User: The target is rubredoxin from Methanospirillum: MQIWSIRFGSFITPGDRYSDMAAWVCTKCGYVYDERFGDPEHGIVAGTLFEKIPDTWVCPRCKAAKPFFAKKKV

The starting antibody Fv, numbered sequentially along its heavy (HC) and light (LC) chains, is: VH: EVQLVESGGGLVRPGRSLRLSCTVSGFTDDDYYLSWVRQAPGKGLEWISFIRSIDDGGTKEYAASVKGRFTISRDDSKNIAYLQMNSLKTEDTAVYYCTRLEIRIYRGHGYYYMDVWGQGTTVTVSS VL: DIQMTQSPSSLSASVGDRVTITCRTSQDEWDGYAWYQQKPGKAPKLLIFDVDSLHTGVPSRFSGSGSGTVFTLTISSLQPEDFAAYYCQQWKDMKFTFGQGTRLEIK

Folding the sequences together gives this model.
Amino acid sequence: MQIWSIRFGSFITPGDRYSDMAAWVCTKCGYVYDERFGDPEHGIVAGTLFEKIPDTWVCPRCKAAKPFFAKKKV
Amino acid sequence: EVQLVESGGGLVRPGRSLRLSCTVSGFTDDDYYLSWVRQAPGKGLEWISFIRSIDDGGTKEYAASVKGRFTISRDDSKNIAYLQMNSLKTEDTAVYYCTRLEIRIYRGHGYYYMDVWGQGTTVTVSS
Amino acid sequence: DIQMTQSPSSLSASVGDRVTITCRTSQDEWDGYAWYQQKPGKAPKLLIFDVDSLHTGVPSRFSGSGSGTVFTLTISSLQPEDFAAYYCQQWKDMKFTFGQGTRLEIK
Repeated sequence: MQIWSIRFGSFITPGDRYSDMAAWVCTKCGYVYDERFGDPEHGIVAGTLFEKIPDTWVCPRCKAAKPFFAKKKV
Repeated sequence: EVQLVESGGGLVRPGRSLRLSCTVSGFTDDDYYLSWVRQAPGKGLEWISFIRSIDDGGTKEYAASVKGRFTISRDDSKNIAYLQMNSLKTEDTAVYYCTRLEIRIYRGHGYYYMDVWGQGTTVTVSS
Repeated sequence: DIQMTQSPSSLSASVGDRVTITCRTSQDEWDGYAWYQQKPGKAPKLLIFDVDSLHTGVPSRFSGSGSGTVFTLTISSLQPEDFAAYYCQQWKDMKFTFGQGTRLEIK
């Protein structure tokens, strides 16, 4: 009986497609950019890798530039 | 287990220099941050400096009271961090603690805390 | 230029008492808060991070709360091992500030 394998194998969620995506924490203020969710209020759609964000983007909370962010795995 | 051991404290005259060492053991990788915190006799705690891990850019921060006089550094090949203290003043007299500092994500937000501390080394700046 | 003022600066209490230590900051912008315990001759130990979250291994009689410029540490039933100095800490923009400390003594 393969009911568990069929159930798991039949469902692919957005999170499964993004399983190696990271969260990036602003080392100045603690704001978290989660690649799975993006920053839609500032034009960065969900699923955007941090390295693909324009260099003009800043921390929405404290305005720190991208070099102040540290990568953390989710 | 993670351990931090400070060394290099002593008695020095004002205007001179001293270098403190922080020996790091028991860490599983090099992605830790290190910080120095001091405590003057009978007084409270004062943060001095920290240095980020190399993977996170190796950048340094200093308290205003020591900026320009103190330099933090690290040598991961030897598992040692240093605090170079130049132009020492009597106000620098304190026990100096090395501590692990790390930013971690909790409930969708990053926060710093100092969870591992050394035993401290005493610096006395006196004429 | 962030200033943190703890009150009281010292406190005498008996085993079993509820005690509260208050930390006030000079500005209402901050990125994080923590509380530390220090016993005589020892290095500080982390008690509470993120205002109200207990660090691993800290007894549940310790609690934190606060918002804006006022933060508190509460010990609900004081034990003999709780007589120590207590420090609040805030951080902002990768800078850290400790309060002056509160010495908690046995009555």

Reply: Every structure here is predicted, and every binding outcome is computed from those models rather than measured.

User: What does HC H109Q + LC W30G + LC D31Y + LC D93N do?

Reply: It scores far below the starting design. No reliable pose emerges. LC D31 loses the charge that paired with target R61, but none of the four replacements can be blamed individually.

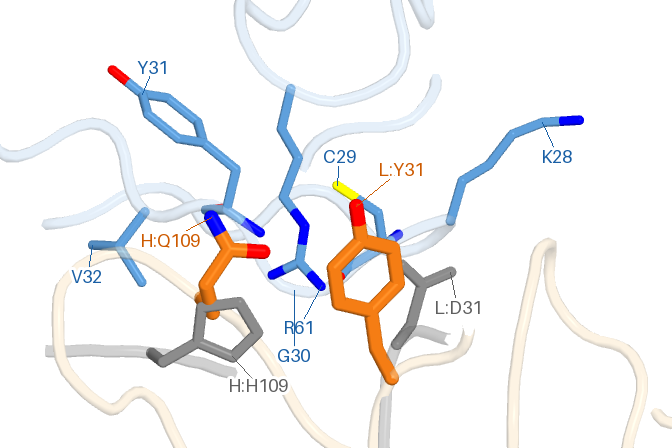
LC D31Y + HC H109Q are overlaid on the earlier pose near target C29 and R61, with old side chains gray, new ones orange and target residues blue. Dashes in these pictures mark polar contacts in a single prediction; the discussion ignores those that don't recur across predictions.

User: And HC Y112F?

Reply: Predicted affinity decreases sharply. The ring still rests against target T27, but lacks the hydroxyl that bonded to its backbone. The LC D31 salt bridge to target R61 also goes, and new contacts around target A70 apparently cannot compensate.

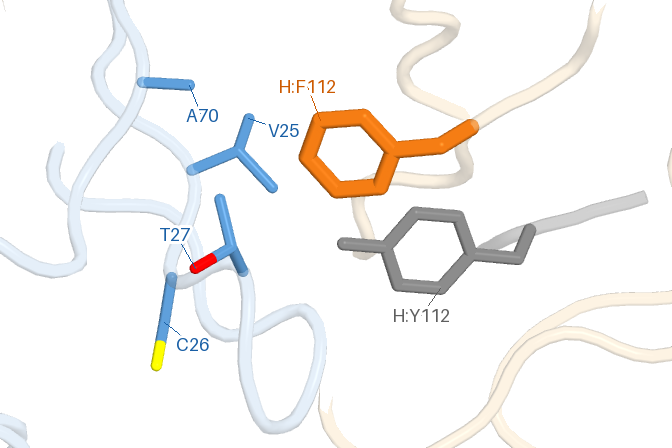
HC Y112F is shown with target V25, T27 and A70.

User: What about HC Y33R + HC R52A + HC I105L?

Reply: This variant scores far below the start. HC I105 originally nestles against target V25, V32 and K72, while the other two only graze the surface. Without a dependable pose, the cause stays open.

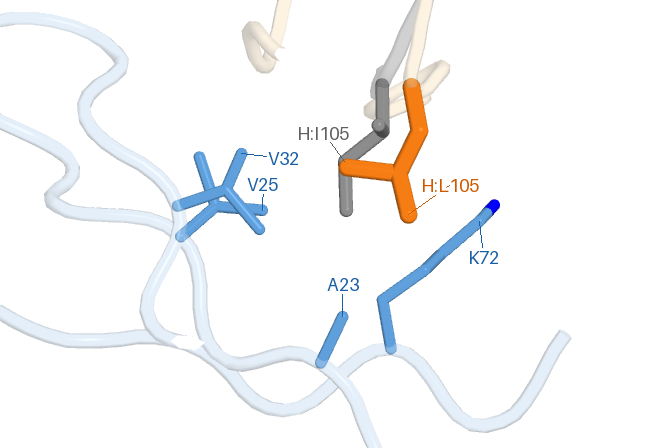
HC I105L appears beside target V25, V32 and K72.

User: How does HC E102H fare?

Reply: There is a large decrease in predicted affinity. HC E102 has no lasting target contact and the variant's placement is uncertain, so contacts offer no explanation. The glutamate might support the shape of CDR-H3.

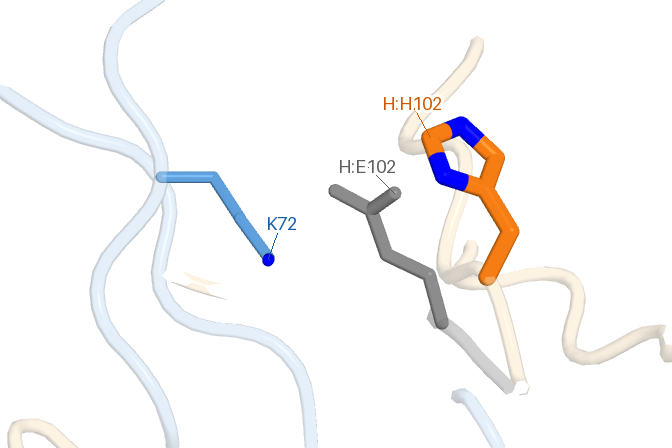
HC E102H is overlaid on the earlier pose near target K72.

User: What happens with LC M94S?

Reply: It scores above the start and becomes the current lead. In CDR-L3, methionine lay against target T27 and K28; serine stays against K28 and adds a backbone-to-backbone hydrogen bond with it. HC R52 now bonds to the target T27 backbone, and HC E61 forms a salt bridge with target K28. The smaller side chain may let these partners approach.

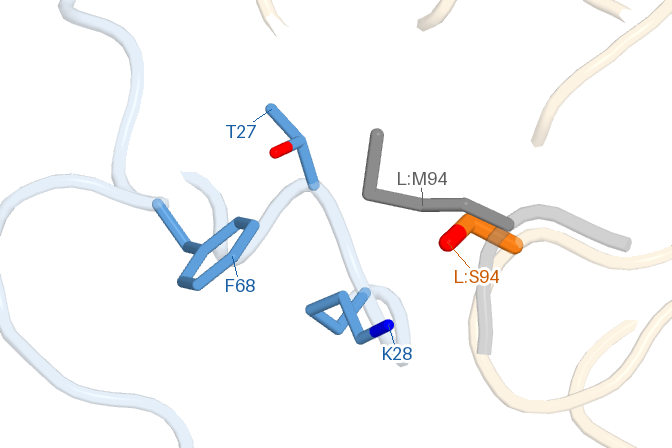
LC M94S is shown with target T27, K28 and F68.

User: And HC Y112F on this background?

Reply: It scores far below the current lead. Packing against target T27 survives, but the hydrogen bond goes, and a new one from HC H109 to the target C29 backbone does not rescue it. The hydroxyl seems valuable in this setting.

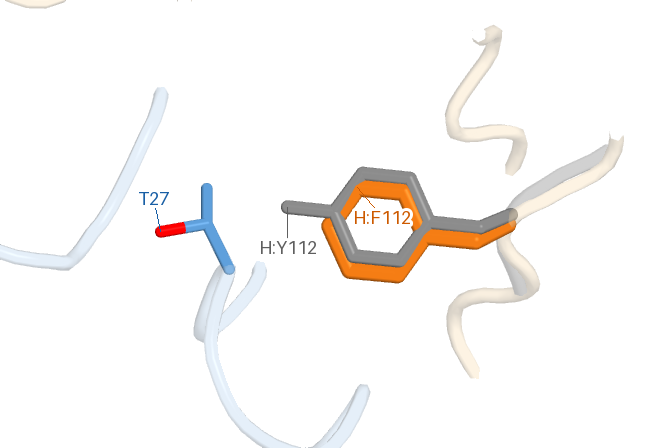
HC Y112F sits beside target T27.

User: What about HC G108L + HC G110N + LC D31R + LC W91I?

Reply: Predicted affinity decreases steeply, and the pose is unresolved. In the current lead, HC G110 bonds backbone to backbone with target G30, while LC D31 and LC W91 touch target C29. Crowding at the glycines or repulsion between arginine and target R61 could contribute.

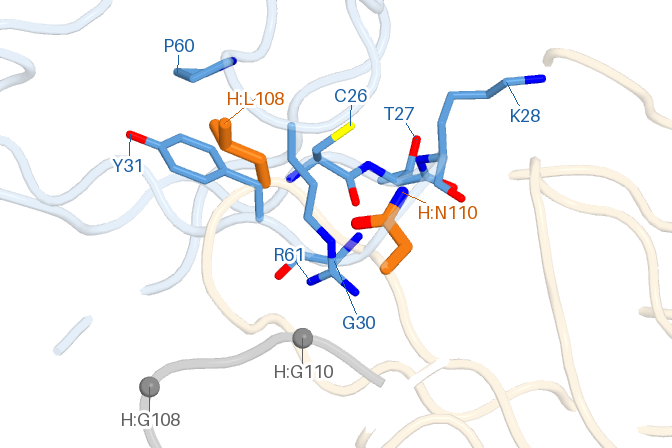
HC G108L + HC G110N are overlaid on the earlier pose near target G30 and R61.

User: What does HC G110S do alone?

Reply: The variant scores far below the current lead. It adopts a different pose, losing the bond to target G30 and merely brushing target V32. That bond may require glycine's small size or backbone flexibility.

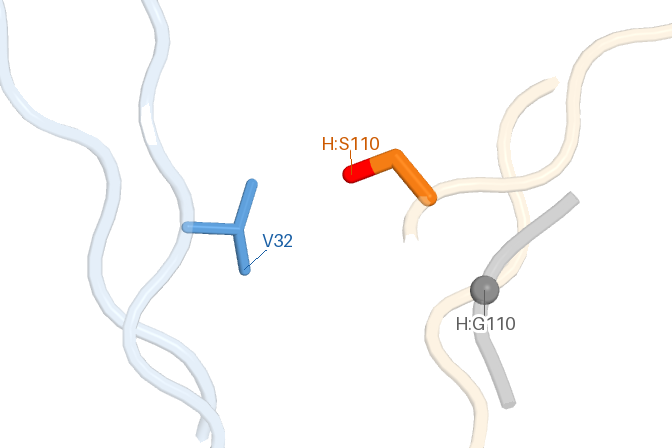
HC G110S appears near target V32, with the old binder overlaid on the new pose.

User: And HC R104S?

Reply: Predicted affinity decreases greatly. Contacts do not explain why: this CDR-H3 arginine has no persistent target partner, and the variant cannot be placed reliably.

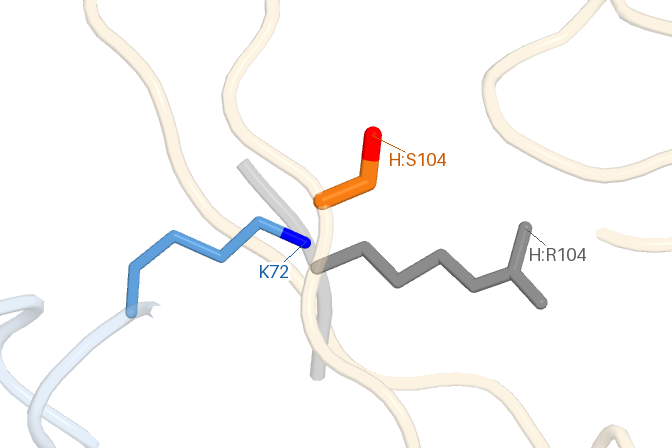
HC R104S is shown with target K72.

User: How about HC G108S + HC G110I + LC D31T + LC S94A?

Reply: That combination scores far below the current lead, with no trustworthy pose. It alters residues that bond to target G30, R61 and K28 all at once, so several losses are possible.

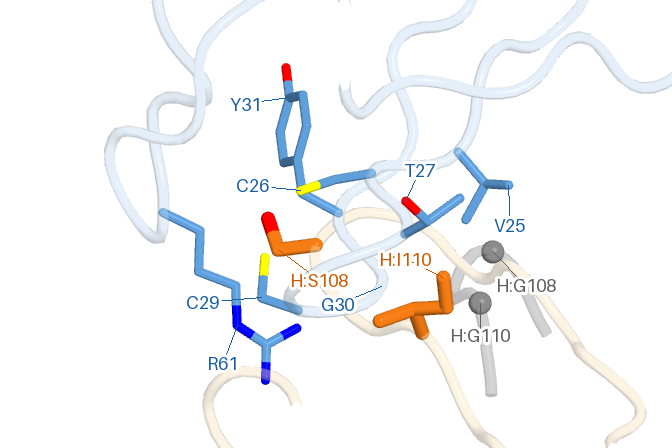
HC G110I + HC G108S are overlaid on the earlier pose near target V25, G30 and R61.

User: What about HC H109Q by itself?

Reply: Predicted affinity is essentially unchanged, so the replacement is not kept. Histidine only skims the target, whereas glutamine hydrogen-bonds to target R61 and the backbones of target C29 and G30. These bonds may only repay the cost of displacing water.

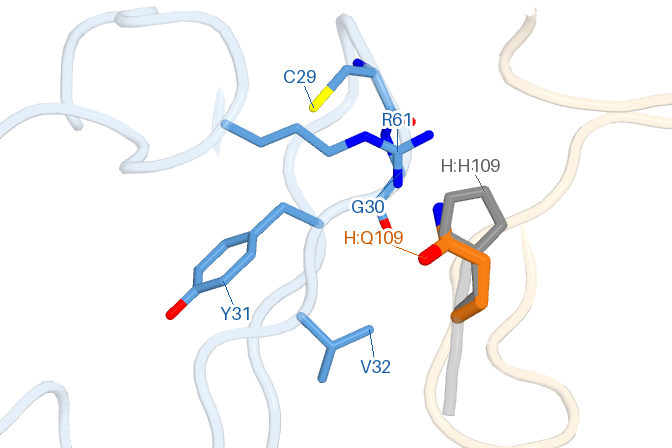
HC H109Q appears with target C29, G30 and R61.

User: What comes of HC D30S + HC D56N + HC G57L?

Reply: Predicted affinity increases, making this the current lead. In CDR-H2, HC D56 lay against target A70; asparagine, which can donate hydrogen bonds, instead engages the backbones of target P67 and F69. HC L57 adds nonpolar packing against target P67, where glycine offered none, and HC Y33 settles against target T27. HC position 30 makes no steady contact either way. CDR-H2 is the likelier source of the gain, though no replacement is isolated.

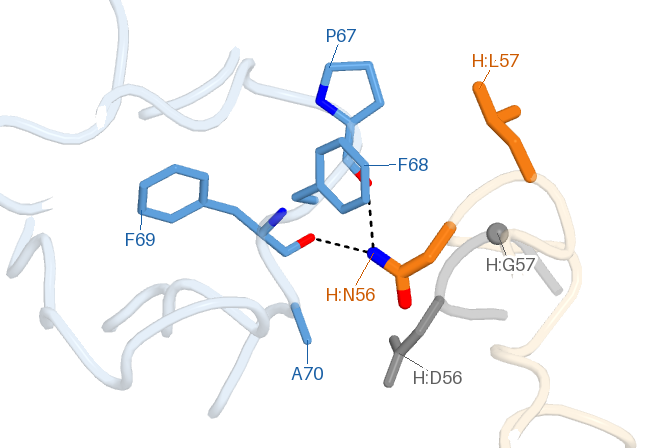
HC D56N + HC G57L are shown with target P67, F69 and A70.

User: And HC Y33F + HC R104S + HC Y112F + LC D31Y?

Reply: This scores above the current lead and takes its place. HC F33 covers target A70 as well as T27, and LC W91 spreads from target C29 onto T27, K28 and G30. HC F112 keeps its packing, HC S104 grazes target K72, and LC Y31 has no stable partner. Salt bridges to target R61 and K28 disappear, as do the hydrogen bonds from HC Y112 to target T27 and HC I103 to target K72.

Broader packing may outweigh those polar losses. HC R104S and HC Y112F each did badly alone, so their effects appear to depend on the surrounding sequence.

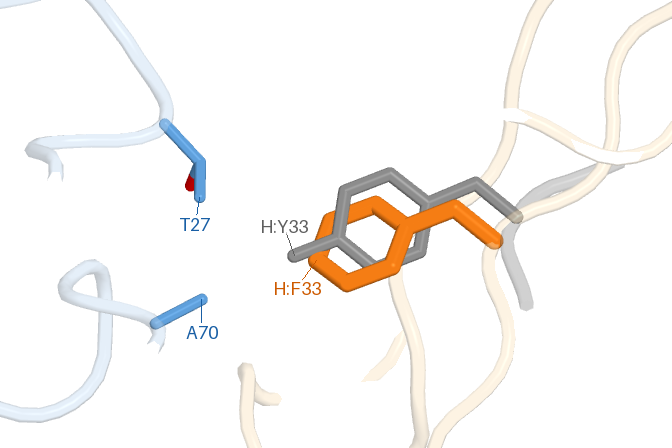
HC Y33F sits beside target T27 and A70.

User: What does HC S104E + LC W91Y + LC S94M do?

Reply: Predicted affinity decreases. HC E104 gains a salt bridge to target K72, but LC Y91 trades tryptophan's broad packing for a hydrogen bond to the target T27 backbone. LC M94 touches target K28 without serine's hydrogen bonds. The LC losses plausibly dominate.

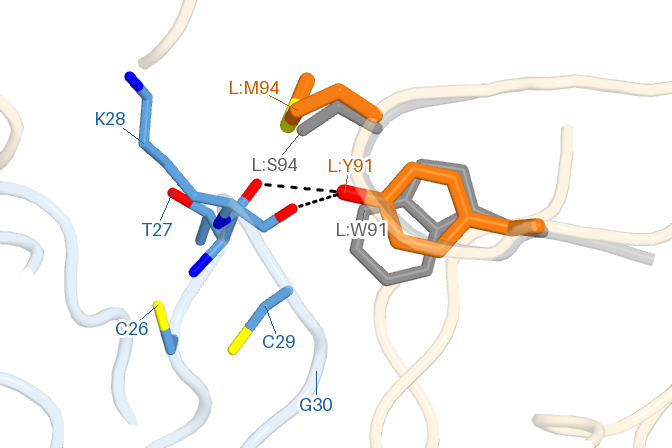
LC W91Y + LC S94M appear with target C26 through G30.

User: How about HC S104T + HC I105Y + LC D93Y?

Reply: It scores far below the current lead. Of isoleucine's partners, target V25, V32 and K72, HC Y105 keeps only V32, suggesting that the ring fits poorly. HC T104 remains peripheral, LC Y93 gains packing against target C29, and HC F33 loses target A70.

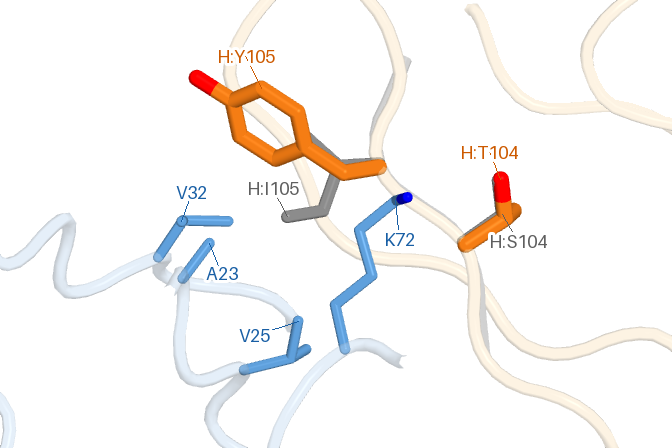
HC I105Y + HC S104T are shown with target V25, V32 and K72.

User: And HC D31E + HC L57Y + HC G110P?

Reply: A steep decrease in predicted affinity follows. Proline touches target V25, G30 and V32 but loses glycine's backbone bond, perhaps because it lacks an amide hydrogen and stiffens the loop. HC Y57 still meets target P67, HC E31 loses a faint contact with target K73, and HC F33 leaves target A70.

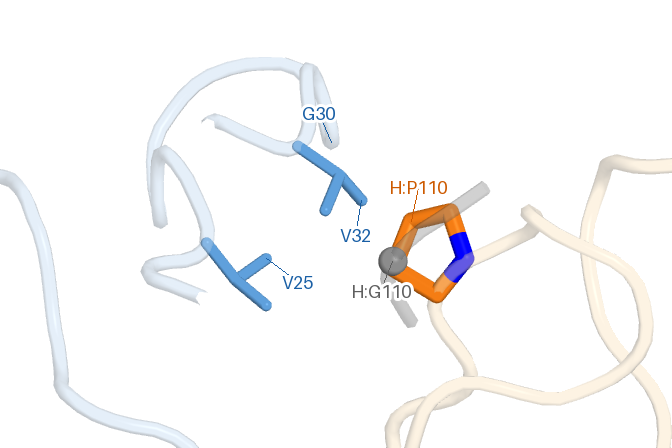
HC G110P appears with target V25, G30 and V32.

User: What about HC R52D?

Reply: It scores below the current lead. Arginine hydrogen-bonds to target T27 and lies against both it and target F68; the short, acidic aspartate only brushes target A70 and K71. The pose shifts, bringing CDR-H2 against target W24 and breaking the HC N56 bonds to target P67 and F69. Arginine's reach probably helps position this loop.

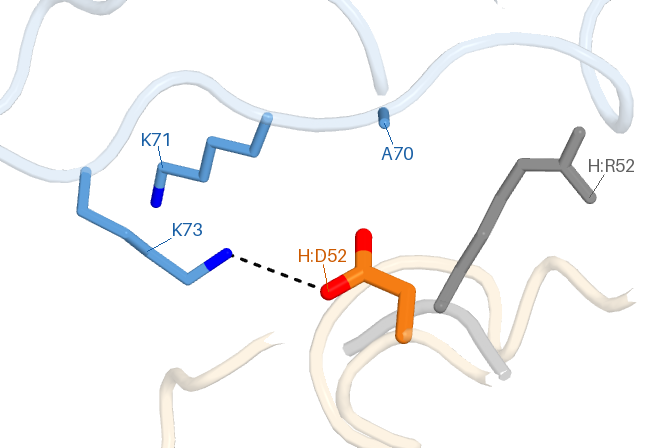
HC R52D appears near target A70, K71 and K73, with the old binder overlaid on the new pose.

User: Which design comes out best overall?

Reply: The one carrying HC D30S + HC Y33F + HC D56N + HC G57L + HC R104S + HC Y112F + LC D31Y + LC M94S. It scores far above the start, with a confidently predicted interface.

Its sequence is: VH: EVQLVESGGGLVRPGRSLRLSCTVSGFTDSDYFLSWVRQAPGKGLEWISFIRSIDNLGTKEYAASVKGRFTISRDDSKNIAYLQMNSLKTEDTAVYYCTRLEISIYRGHGYFYMDVWGQGTTVTVSS VL: DIQMTQSPSSLSASVGDRVTITCRTSQDEWYGYAWYQQKPGKAPKLLIFDVDSLHTGVPSRFSGSGSGTVFTLTISSLQPEDFAAYYCQQWKDSKFTFGQGTRLEIK

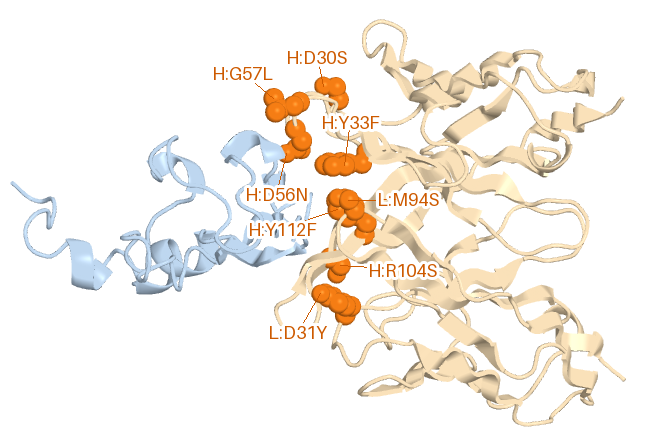
The whole final complex shows the target in pale blue and the binder in pale orange, with side chains that differ from the start as orange spheres.

User: What does this target want from a binder?

Reply: The predictions favor aromatic packing around target T27 from HC F33, HC F112 and LC W91, beside small residues that bond to the target backbone: HC G110 at target G30 and LC S94 at target K28. They favor branched nonpolar side chains, HC I103 and HC I105, over target V25, with the latter also reaching target V32 and K72. In CDR-H2, long HC R52 spans target T27 and F68, HC N56 supplies hydrogen bonds, and HC L57 and HC T59 cover target P67 and F68.

They argue against replacing HC G110, putting aspartate at HC position 52, or assuming that a residue without contacts, such as HC E102, is free to change. Extra polar bonds need not raise predicted affinity, and HC Y112F and HC R104S are favored only within the combination that carries them.